The target here is a sulfurtransferase TusA family protein from a Nitrospinota bacterium, and the starting binder is an antibody Fv, one heavy and one light variable domain. Everything below, poses and changes in binding alike, comes out of computation; nobody has measured any of it.

Target: MVGQTPATIADKFIDISNEVCPMSFVLTKLAIEELADGQVLELVCGAGDPVRNISIQLKDEGHTIINVKREGEKHFRLQIRKNN
Starting design (heavy, then light): VH: EVQLVQSGAEVKKPGASVKVSCKASGFIFTDFGMHWVRQRPGQGLEWIGWINTRNGNTMFDPKFQGKARITVDASISTAYLELSRLRSDDTAVYYCSRQRLLYWGQGTLVTVSS VL: AVVMTQTPLSLPVTLGQPASISCKSSQSLVDDEGNIYLNWFQQRPGQSPKRLIYLLSKRDSGVPDRFSGSGSGTDFTLKISRVEAEDLGVYYCWQTYENVLTFGQGTKLEIK

Structure prediction before any mutation:
């Protein structure tokens, strides 16, 4: 991760911490589809399985997770750059 | 339809302050950040700053730090740009914009003259 | 901050002729995946700016293929293969590599 892209301002914000699969995944995909290539989604999700599963999904779809921050015991905040 | 509708033109004297509004419609206001950009007469564009509409956090070009203030009122889906201690070279059209300048307001002319 | 330098500032053209606008950045706009965060937008007289090209060479929706962007990590070019009357206006390069967005000075495309 050379990243050379600093922590960045986000273009869109979504909080899926109160959502369960498959809705959490659907909402994330819809949010990314509202972005242009290279734009950044900021996403809040639950710790544990939720953050693991969404991270795998985002990577599998070719997007880049450029920042990950734990927020308290229960949540993570991610910044995702859309690459299509 | 995404729309950004800005307040009307302003005429101010040097030393005064101005507050420009940008009312959003056609999207969930707190889902997207808001940018402010200016264009001085006969010149190019200058990015002023940005606000996270969900939490109010801001970021500015250093030359506008302490000069510009960006705020939001989410209850009416409106962002604001306030400029203080106006000078004649602050005369410009001021634009709000969403998604790194993908969508633009119609612009607000601010004229600063004695 | 990244300084963007655009040439020429005024470009007189004849309709049907090609046009070429140059842009140079003070530092590389390339990320670790090879994306180049150089964009172009068009501002027609009396209108708000409109995004034309993003990520160096990608045309935005509805942009005719007579517009093309190219370049390296610091040297960039916008080309119009055949200028039409609707293309008159001001063209800006701008970078989205850093948080603070910066712009070239603009190139006014006008009838000779």
């Amino acid at each position: 991760m050379v990243g050379q892209t600093p922590a960045t301002i986000a273009d869109k914000f979504i909080d899926i911490s109160n959502e369960v699969c498959p809705m959490s995944f659907v909402l994330t995909k819809l949010a990314i589809e509202e972005l242009a290539d290279g734009q950044v989604l900021e996403l809040v999700c639950g710790a544990g399985d939720p953050v693991r599963n969404i991270s795998i999904q985002l990577k599998d779809e070719g997007h880049t997770i450029i920042n990950v921050k734990r927020e308290g015991e229960k949540h993570f905040r991610l910044q995702i750059r859309k690459n299509n | 339809e995404v729309q950004l509708v800005q307040s009307g033109a302003e005429v101010k004297k040097p030393g005064a302050s101005v507050k420009v509004s940008c009312k959003a419609s056609g999207f969930i206001f707190t889902d997207f950040g808001m940018h402010w950009v200016r264009q001085r007469p006969g010149q190019g564009l200058e990015w002023i700053g940005w606000i996270n509409t969900r939490n109010g956090n801001t970021m500015f070009d250093p030359k506008f730090q302490g000069k510009a203030r960006i705020t939001v009122d989410a209850s009416i889906s409106t962002a604001y740009l306030e400029l203080s201690r106006l000078r004649s070279d602050d005369t410009a059209v001021y634009y709000c914009s969403r998604q790194r300048l993908l969508y633009w307001g119609q612009g607000t002319l601010v004229t600063v003259s004695s | 901050a990244v300084v963007m330098t655009q040439t020429p500032l005024s470009l007189p053209v004849t309709l049907g002729q090609p046009a070429s606008i140059s842009c140079k950045s003070s530092q590389s706009l390339v990320d670790d995946e090879g994306n180049i965060y150089l964009n172009w937008f068009q501002q027609r007289p009396g209108q708000s700016p409109k995004r034309l090209i993003y990520l160096l060479s990608k045309r935005d929706s509805g942009v005719p293929d007579r517009f093309s962007g190219s370049g390296s990590g610091t040297d960039f070019t916008l080309k119009i293969s055949r200028v039409e009357a609707e293309d008159l206006g001001v063209y800006y390069c701008w970078q989205t590599y850093e948080n603070v967005l910066t712009f070239g000075q603009g190139t006014k495309l006008e009838i000779k």

Numbering simply runs along each chain from its first residue, so it won't match the usual antibody schemes.

The heavy chain sits over the target's 9-15 stretch and reaches across to E34 and Q39. Heavy D31 forms a salt bridge with target K12 and a backbone-to-backbone H-bond with F13, while heavy F32 lies against K12. Heavy W50 covers I9 and F13, heavy N52 and R54 also rest on F13, and heavy H35 and M59 touch I9. From the third heavy loop, Q99 H-bonds to E34 and Q39, and R100 pairs with D11 while H-bonding to T8 and I9.

The light chain takes the other side. Light D31 and Y37 both engage target R81, E33 H-bonds to T64, Y54 and L55 rest on D37, and K58 forms a salt bridge with D37. Light N99 uses its side chain to H-bond to the backbone of A7 and I9. That is the first incumbent, and each candidate below is compared with whichever incumbent stands at the time.

The first candidate is heavy D31N + heavy R100E. Predicted binding is far weaker, so the incumbent stays. Both substitutions touch charge pairs: D31 with target K12, and R100 with target D11. The likely problem is that N31 gives up its charge and E100 puts a negative charge near a negative D11. No reliable pose comes out for the pair, so the new contacts are unknown and the blame can't be divided.

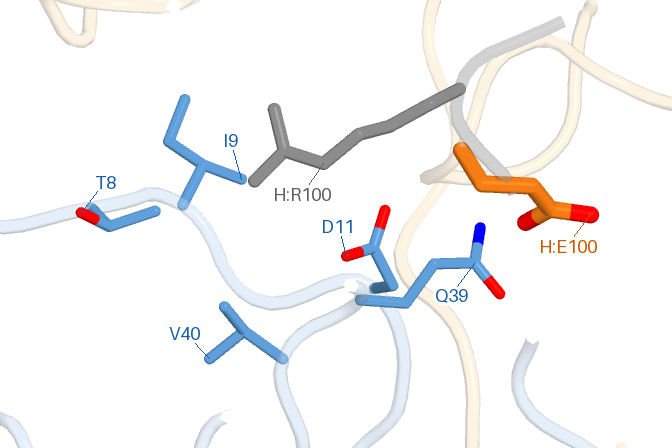
Heavy R100E in close-up, with the old side chain in gray, the new one in orange and target residues T8, I9, D11, Q39 and V40 in blue. These views use one predicted model apiece and draw its polar contacts as dashes; the text counts only contacts that most of the models share.

Next is heavy D31E + heavy W50V + light Y37L. This is a predicted loss, and the incumbent is unchanged. E31 keeps the negative charge that suits target K12, but V50 is much smaller than the tryptophan covering I9 and F13, and L37 can't make the tyrosine's H-bond to R81. Lost side-chain surface and polarity are plausible causes, though the complex isn't placed with confidence and the three changes can't be separated.

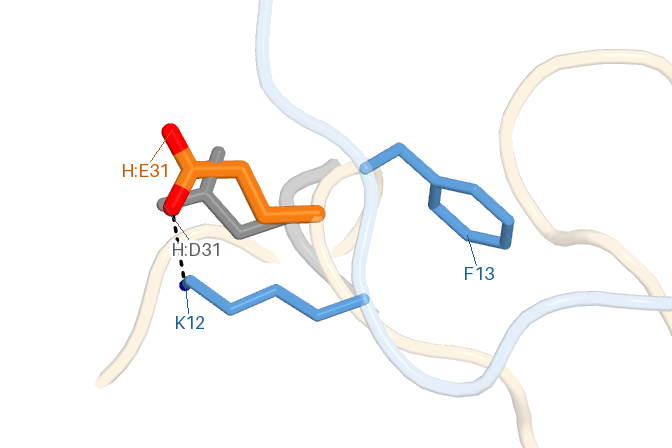
Heavy D31E beside target residues K12 and F13.

Then comes heavy W50M + heavy R54V + light L55A. Predicted binding is weaker and the incumbent holds. W50 and R54 both rest on target F13 and L55 rests on D37, so all three substitutions shrink side chains that cover the target. Reduced coverage is the simplest inference, but the pose is unsettled.

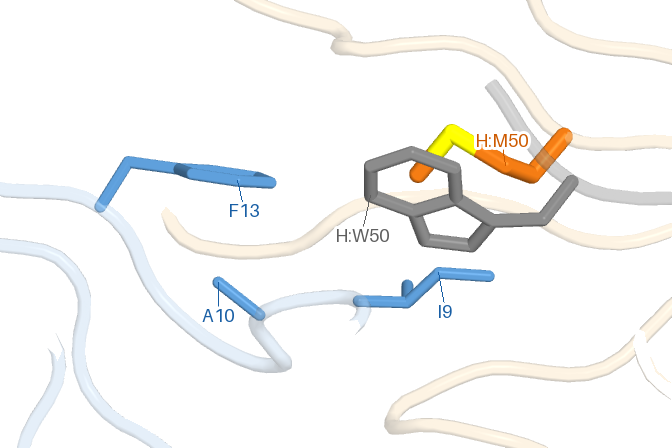
Heavy W50M near target residues I9, A10 and F13.

Heavy D31Y + light Y54Q + light Y97H follows. The result is another predicted loss, with no change of incumbent. Y31 is neutral, so it can't replace the aspartate's salt bridge with target K12. Light Y54 had been resting on D37, while light Y97 only grazed P6 to begin with. The D31 change is the easiest to connect to the loss, but nothing isolates it, and the new contacts can't be read.

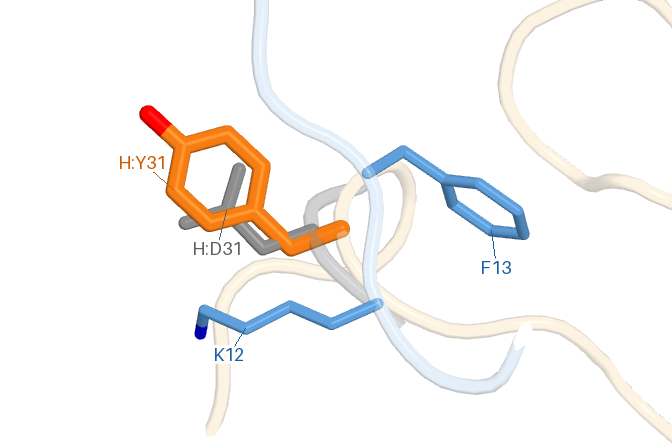
Heavy D31Y with target residues K12 and F13.

Light N99V is a single substitution. Predicted binding comes out about level, and the incumbent is kept. Valine has no polar group in its side chain, so the H-bonds to the backbone of target A7 and I9 disappear, leaving only slight contact with A7, T8 and I9. Elsewhere, heavy F32 now touches E34, light D32 touches Q4, and light Y54 H-bonds to D37. Those additions may offset what is lost.

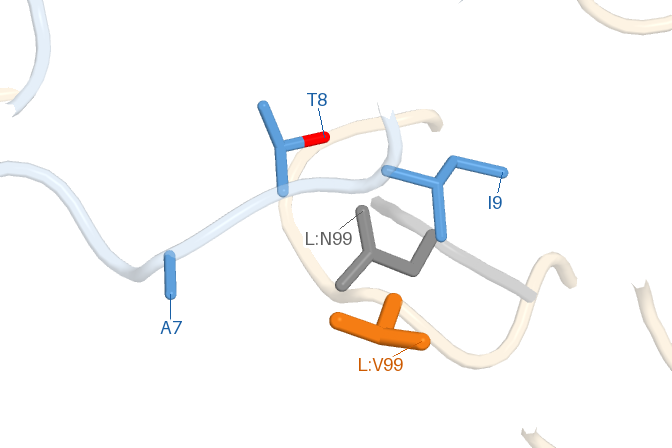
Light N99V alongside target residues A7, T8 and I9.

Heavy W50M + light N99M is the next pair. Predicted binding is weaker, so the incumbent remains. M50 still touches target I9 but no longer F13, and M99 keeps only T8. Heavy M59 also lets go of I9, and heavy D31 now sits near E34, which carries the same charge. Small gains by heavy Q99 on D11 and heavy R100 on I9 don't rescue it. Since N99V on its own is about level, the smaller side chain at heavy 50 is a reasonable suspect, but no more than that.

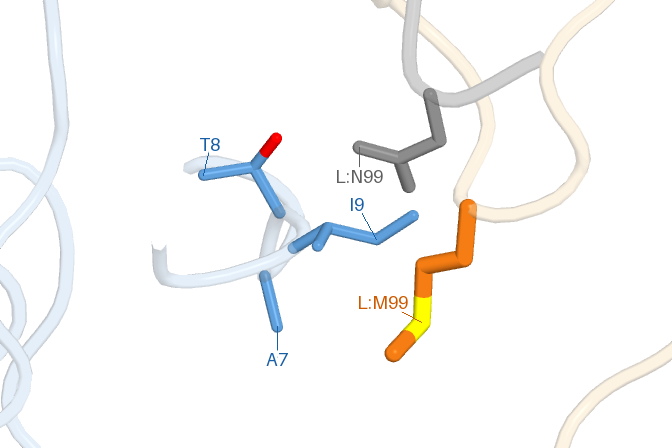
Light N99M and target residues A7, T8 and I9.

Heavy R54D + heavy Q99N comes next. It gives a predicted loss, and the incumbent stays in place. D54 has no lasting contact with the target, where R54 had covered F13. N99 keeps its H-bonds to Q39 and rests against it, but loses the one to the backbone of E34, perhaps because asparagine is shorter than glutamine. Light Y54 gains an H-bond to D37, which evidently isn't enough.

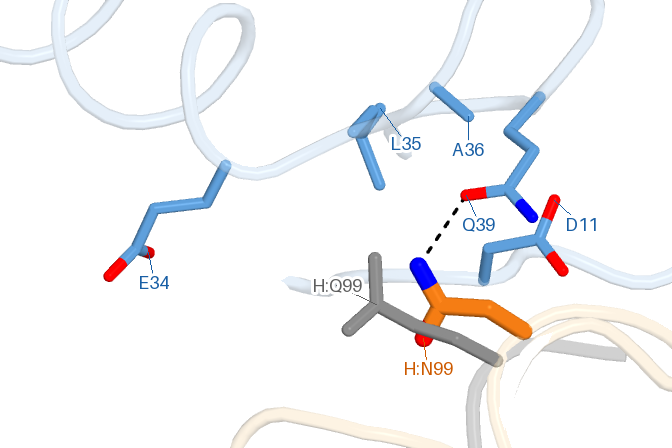
Heavy Q99N with target residues D11, E34, L35, A36 and Q39.

Consider heavy D31I + heavy R100K + light E33L. Predicted binding is far weaker, and the incumbent is untouched. K100 keeps the positive charge opposite target D11, so charge at that position doesn't explain the drop. I31 and L33, however, replace acids that had been bonded to K12 and T64 with greasy side chains, and that loss of polarity is the likelier cause. With no dependable pose, it stays a guess.

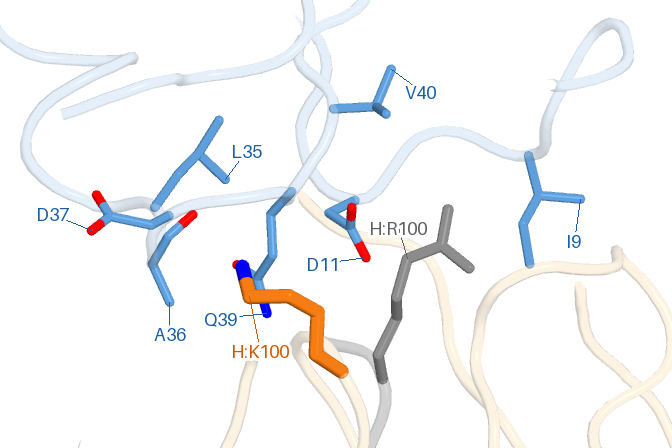
Heavy R100K laid onto the earlier design's pose, with target residues I9, D11, L35, A36, D37, Q39 and V40.

Heavy R54S + light L55K is next up. Predicted binding is weaker again, and the incumbent carries on. K55 does gain a salt bridge with target D37, and heavy W50 gains an H-bond to the backbone of A10. S54, though, only skims F13. The small serine probably leaves F13 less covered, while the new salt bridge lands on an acid that light K58 already pairs with in the incumbent.

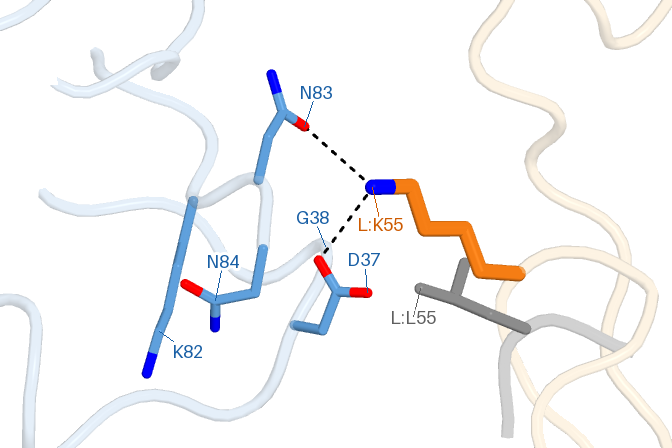
Light L55K close to target residues D37, G38, K82, N83 and N84.

Now heavy D31K + light D32N + light N99Y. The outcome is a predicted loss, and the incumbent survives. K31 faces target K12, so a salt bridge becomes a likely repulsion. Light D32 had no steady contact to lose, and Y99 replaces a compact side chain with a bulky one. Charge reversal at heavy 31 is the clearest candidate cause, but the three come together and the complex isn't confidently placed.

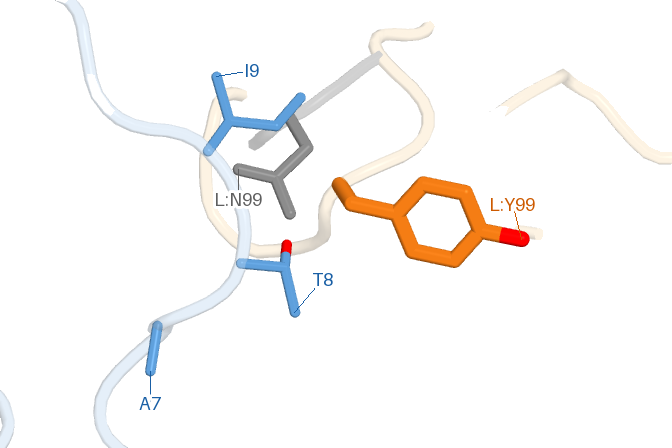
Light N99Y by target residues A7, T8 and I9.

Light D31N + light Y37F changes two neighbors of target R81. Predicted binding is stronger, so this pair becomes the new incumbent and both substitutions carry forward. On paper it looks like a sacrifice: N31 only brushes R81 where D31 had a salt bridge, and F37 trades an H-bond for packing against R81. The flat aromatic ring may suit the arginine's long side chain, but the listed contacts don't really account for the gain, nor show which substitution brings it.

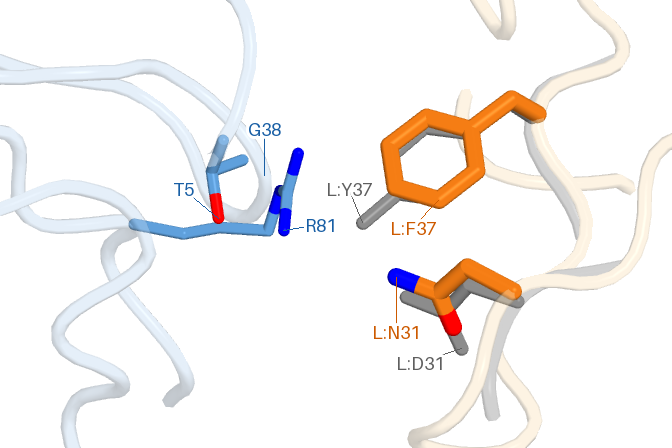
Light Y37F and light D31N around target residues T5, G38 and R81.

On that background, try heavy Q99R + light E33D + light F37Q. Predicted binding is far weaker, and the incumbent stays. Q99 had been H-bonding to E34 and Q39. In this incumbent light E33 bonds to T64, N83 and R81, and F37 rests on R81. Q37 gives up the aromatic ring, which may hurt, but no trustworthy pose emerges and three substitutions share the result.

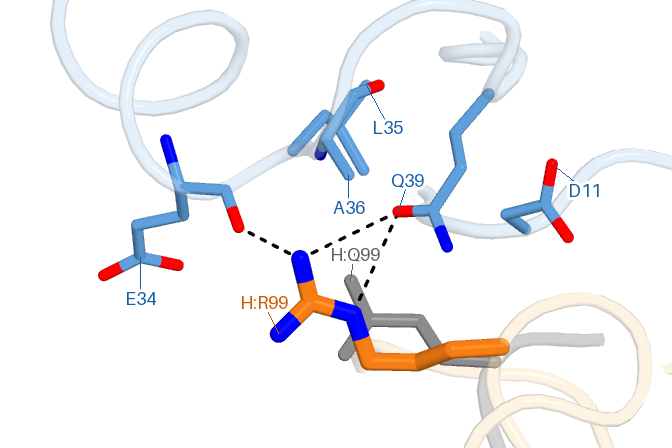
Heavy Q99R among target residues D11, E34, L35, A36 and Q39.

Heavy R100E returns, this time alone. It is a large predicted loss, and the incumbent doesn't change. In this background R100 has a salt bridge with target D11 and an H-bond to the backbone of I9. Glutamate brings a like charge toward D11, the probable reason for the drop, although its contacts can't be seen reliably.

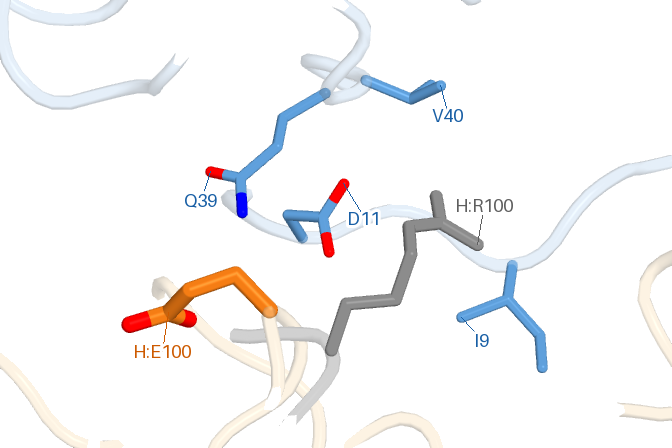
Heavy R100E laid onto the earlier design's pose, with target residues I9, D11, Q39 and V40.

Heavy N52R + light N99Q follows. Predicted binding is weaker, and the incumbent holds its place. R52 still covers target F13 and adds a salt bridge with E42, but it also sits near the positively charged R77, and heavy R54 loses its hold on F13. Q99 keeps the H-bond to the backbone of A7 but not those to I9 and T8. Crowded positive charge around R52 could be the cost, yet the pair doesn't separate the two positions.

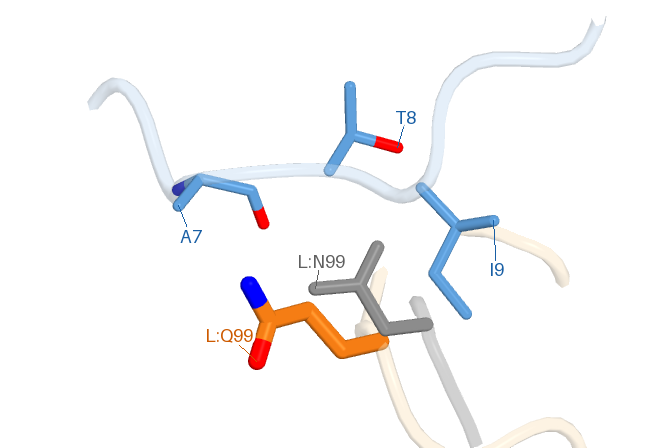
Light N99Q next to target residues A7, T8 and I9.

Heavy F32W is another lone substitution. Predicted binding is stronger, so W32 joins the incumbent. F32 had rested on target K12 only; W32 spreads over D11, K12, E34 and L35. Heavy G33 also gains a backbone-to-backbone H-bond with D11, and heavy W50 gains an H-bond to the backbone of A10, while heavy Q99 loses its backbone H-bond to Q39. The bigger aromatic surface is the natural explanation, and here the credit belongs to one change.

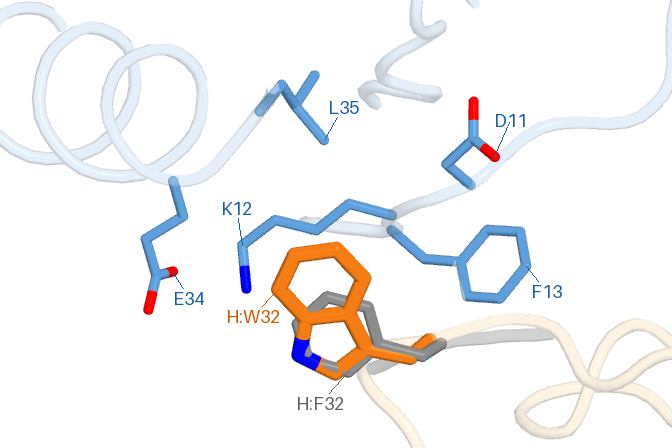
Heavy F32W over target residues D11, K12, F13, E34 and L35.

With W32 in place, the next candidate is heavy R100E + light E33D + light T96S. Predicted binding is stronger, and all three substitutions go into the incumbent. E100 swaps the salt bridge with target D11 for a backbone H-bond to D11, plus side-chain contact and an H-bond with Q39. D33 keeps T64 and N83 but drops the salt bridge with R81, and S96, like T96, has no steady contact. Light N35 now H-bonds to N83, and light F37 reaches G38. Since E100 costs so much without W32, the changed surroundings probably matter, but W32 and the two companions can't be told apart as the cause.

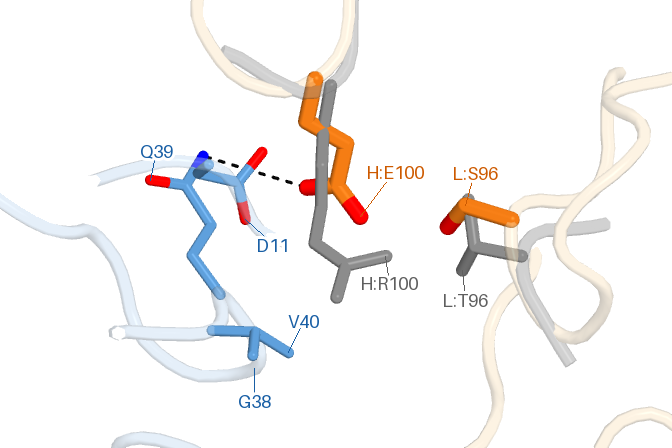
Heavy R100E and light T96S with target residues D11, G38, Q39 and V40.

Heavy R54Y + heavy E100L goes on top of that. Predicted binding is weaker, and the incumbent stays. Y54 actually looks fine, still covering target F13 and adding an H-bond to D15. L100 keeps the backbone H-bond to D11 but loses Q39, as a greasy side chain with no H-bonding group would. Light D33 and N35 also lose their H-bonds to N83. Position 100 looks the more likely culprit, without proof.

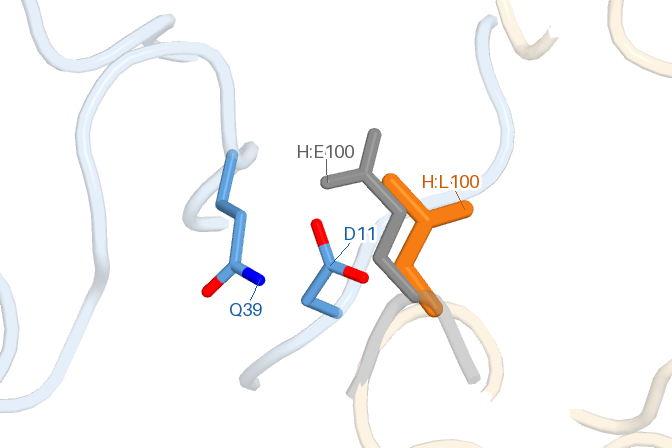
Heavy E100L near target residues D11 and Q39.

Last, heavy N52V, on its own. Predicted binding is far weaker, and the incumbent remains. N52's only listed contact is with target F13, which valine might be expected to touch as well, so the contacts don't explain a loss this large. The lost polar side chain may matter in some way that isn't visible, since the variant has no confident placement.

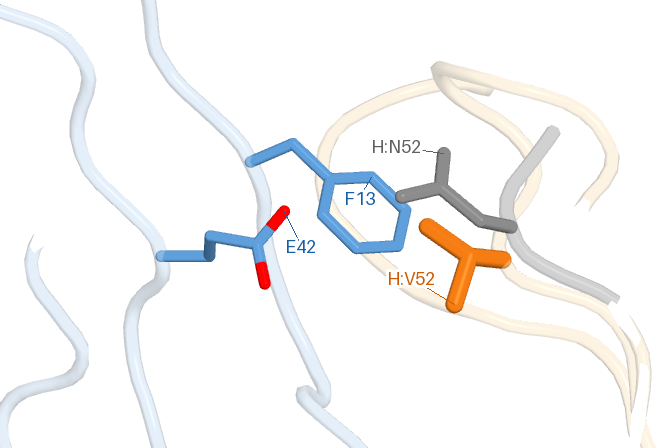
Heavy N52V laid onto the earlier design's pose, with target residues F13 and E42.

So the overall best is the incumbent carrying heavy F32W + heavy R100E and light D31N + light E33D + light Y37F + light T96S, a large predicted gain over the start.

Best design (heavy, then light): VH: EVQLVQSGAEVKKPGASVKVSCKASGFIFTDWGMHWVRQRPGQGLEWIGWINTRNGNTMFDPKFQGKARITVDASISTAYLELSRLRSDDTAVYYCSRQELLYWGQGTLVTVSS VL: AVVMTQTPLSLPVTLGQPASISCKSSQSLVNDDGNIFLNWFQQRPGQSPKRLIYLLSKRDSGVPDRFSGSGSGTDFTLKISRVEAEDLGVYYCWQSYENVLTFGQGTKLEIK

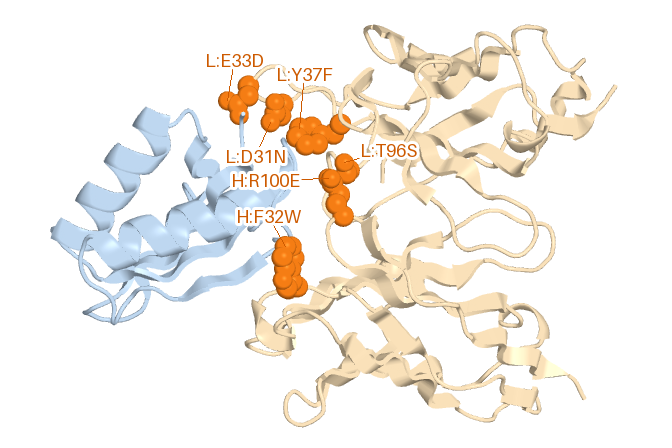
The whole complex, target in pale blue and binder in pale orange, with the side chains that differ from the start as orange spheres.

What does this target want from a binder? On the heavy side, the predictions favor broad aromatic cover over the 9-13 stretch and its neighbors E34 and L35. Tryptophan at heavy 32 is the best-supported choice, because it was tested alone. Tryptophan at heavy 50 also looks worth keeping, as valine and methionine both appear only in weaker combinations. Heavy 31 favors aspartate opposite K12: asparagine, glutamate, tyrosine, isoleucine and lysine all lose, though always with companions. Keep asparagine at heavy 52, where valine alone is very costly, and arginine at heavy 54, where the evidence is only from combinations.

In the third heavy loop, glutamine at 99 serves E34 and Q39. Position 100 depends on its surroundings: arginine suits D11 in the early background, while glutamate facing Q39 is favored only alongside W32, D33 and S96. Leucine there looks like one to avoid.

On the light side, the predictions favor an aromatic at 37 against R81, with phenylalanine in the best design, and a short acid at 33 for T64 and N83. Leucine and K58 cover D37. Asparagine at light 99 reaches the backbone of A7 and I9, but valine alone is about level, so that position seems more forgiving. Above all, be wary of shrinking the side chains over I9 and F13, or of placing positive charge near K12 or R77.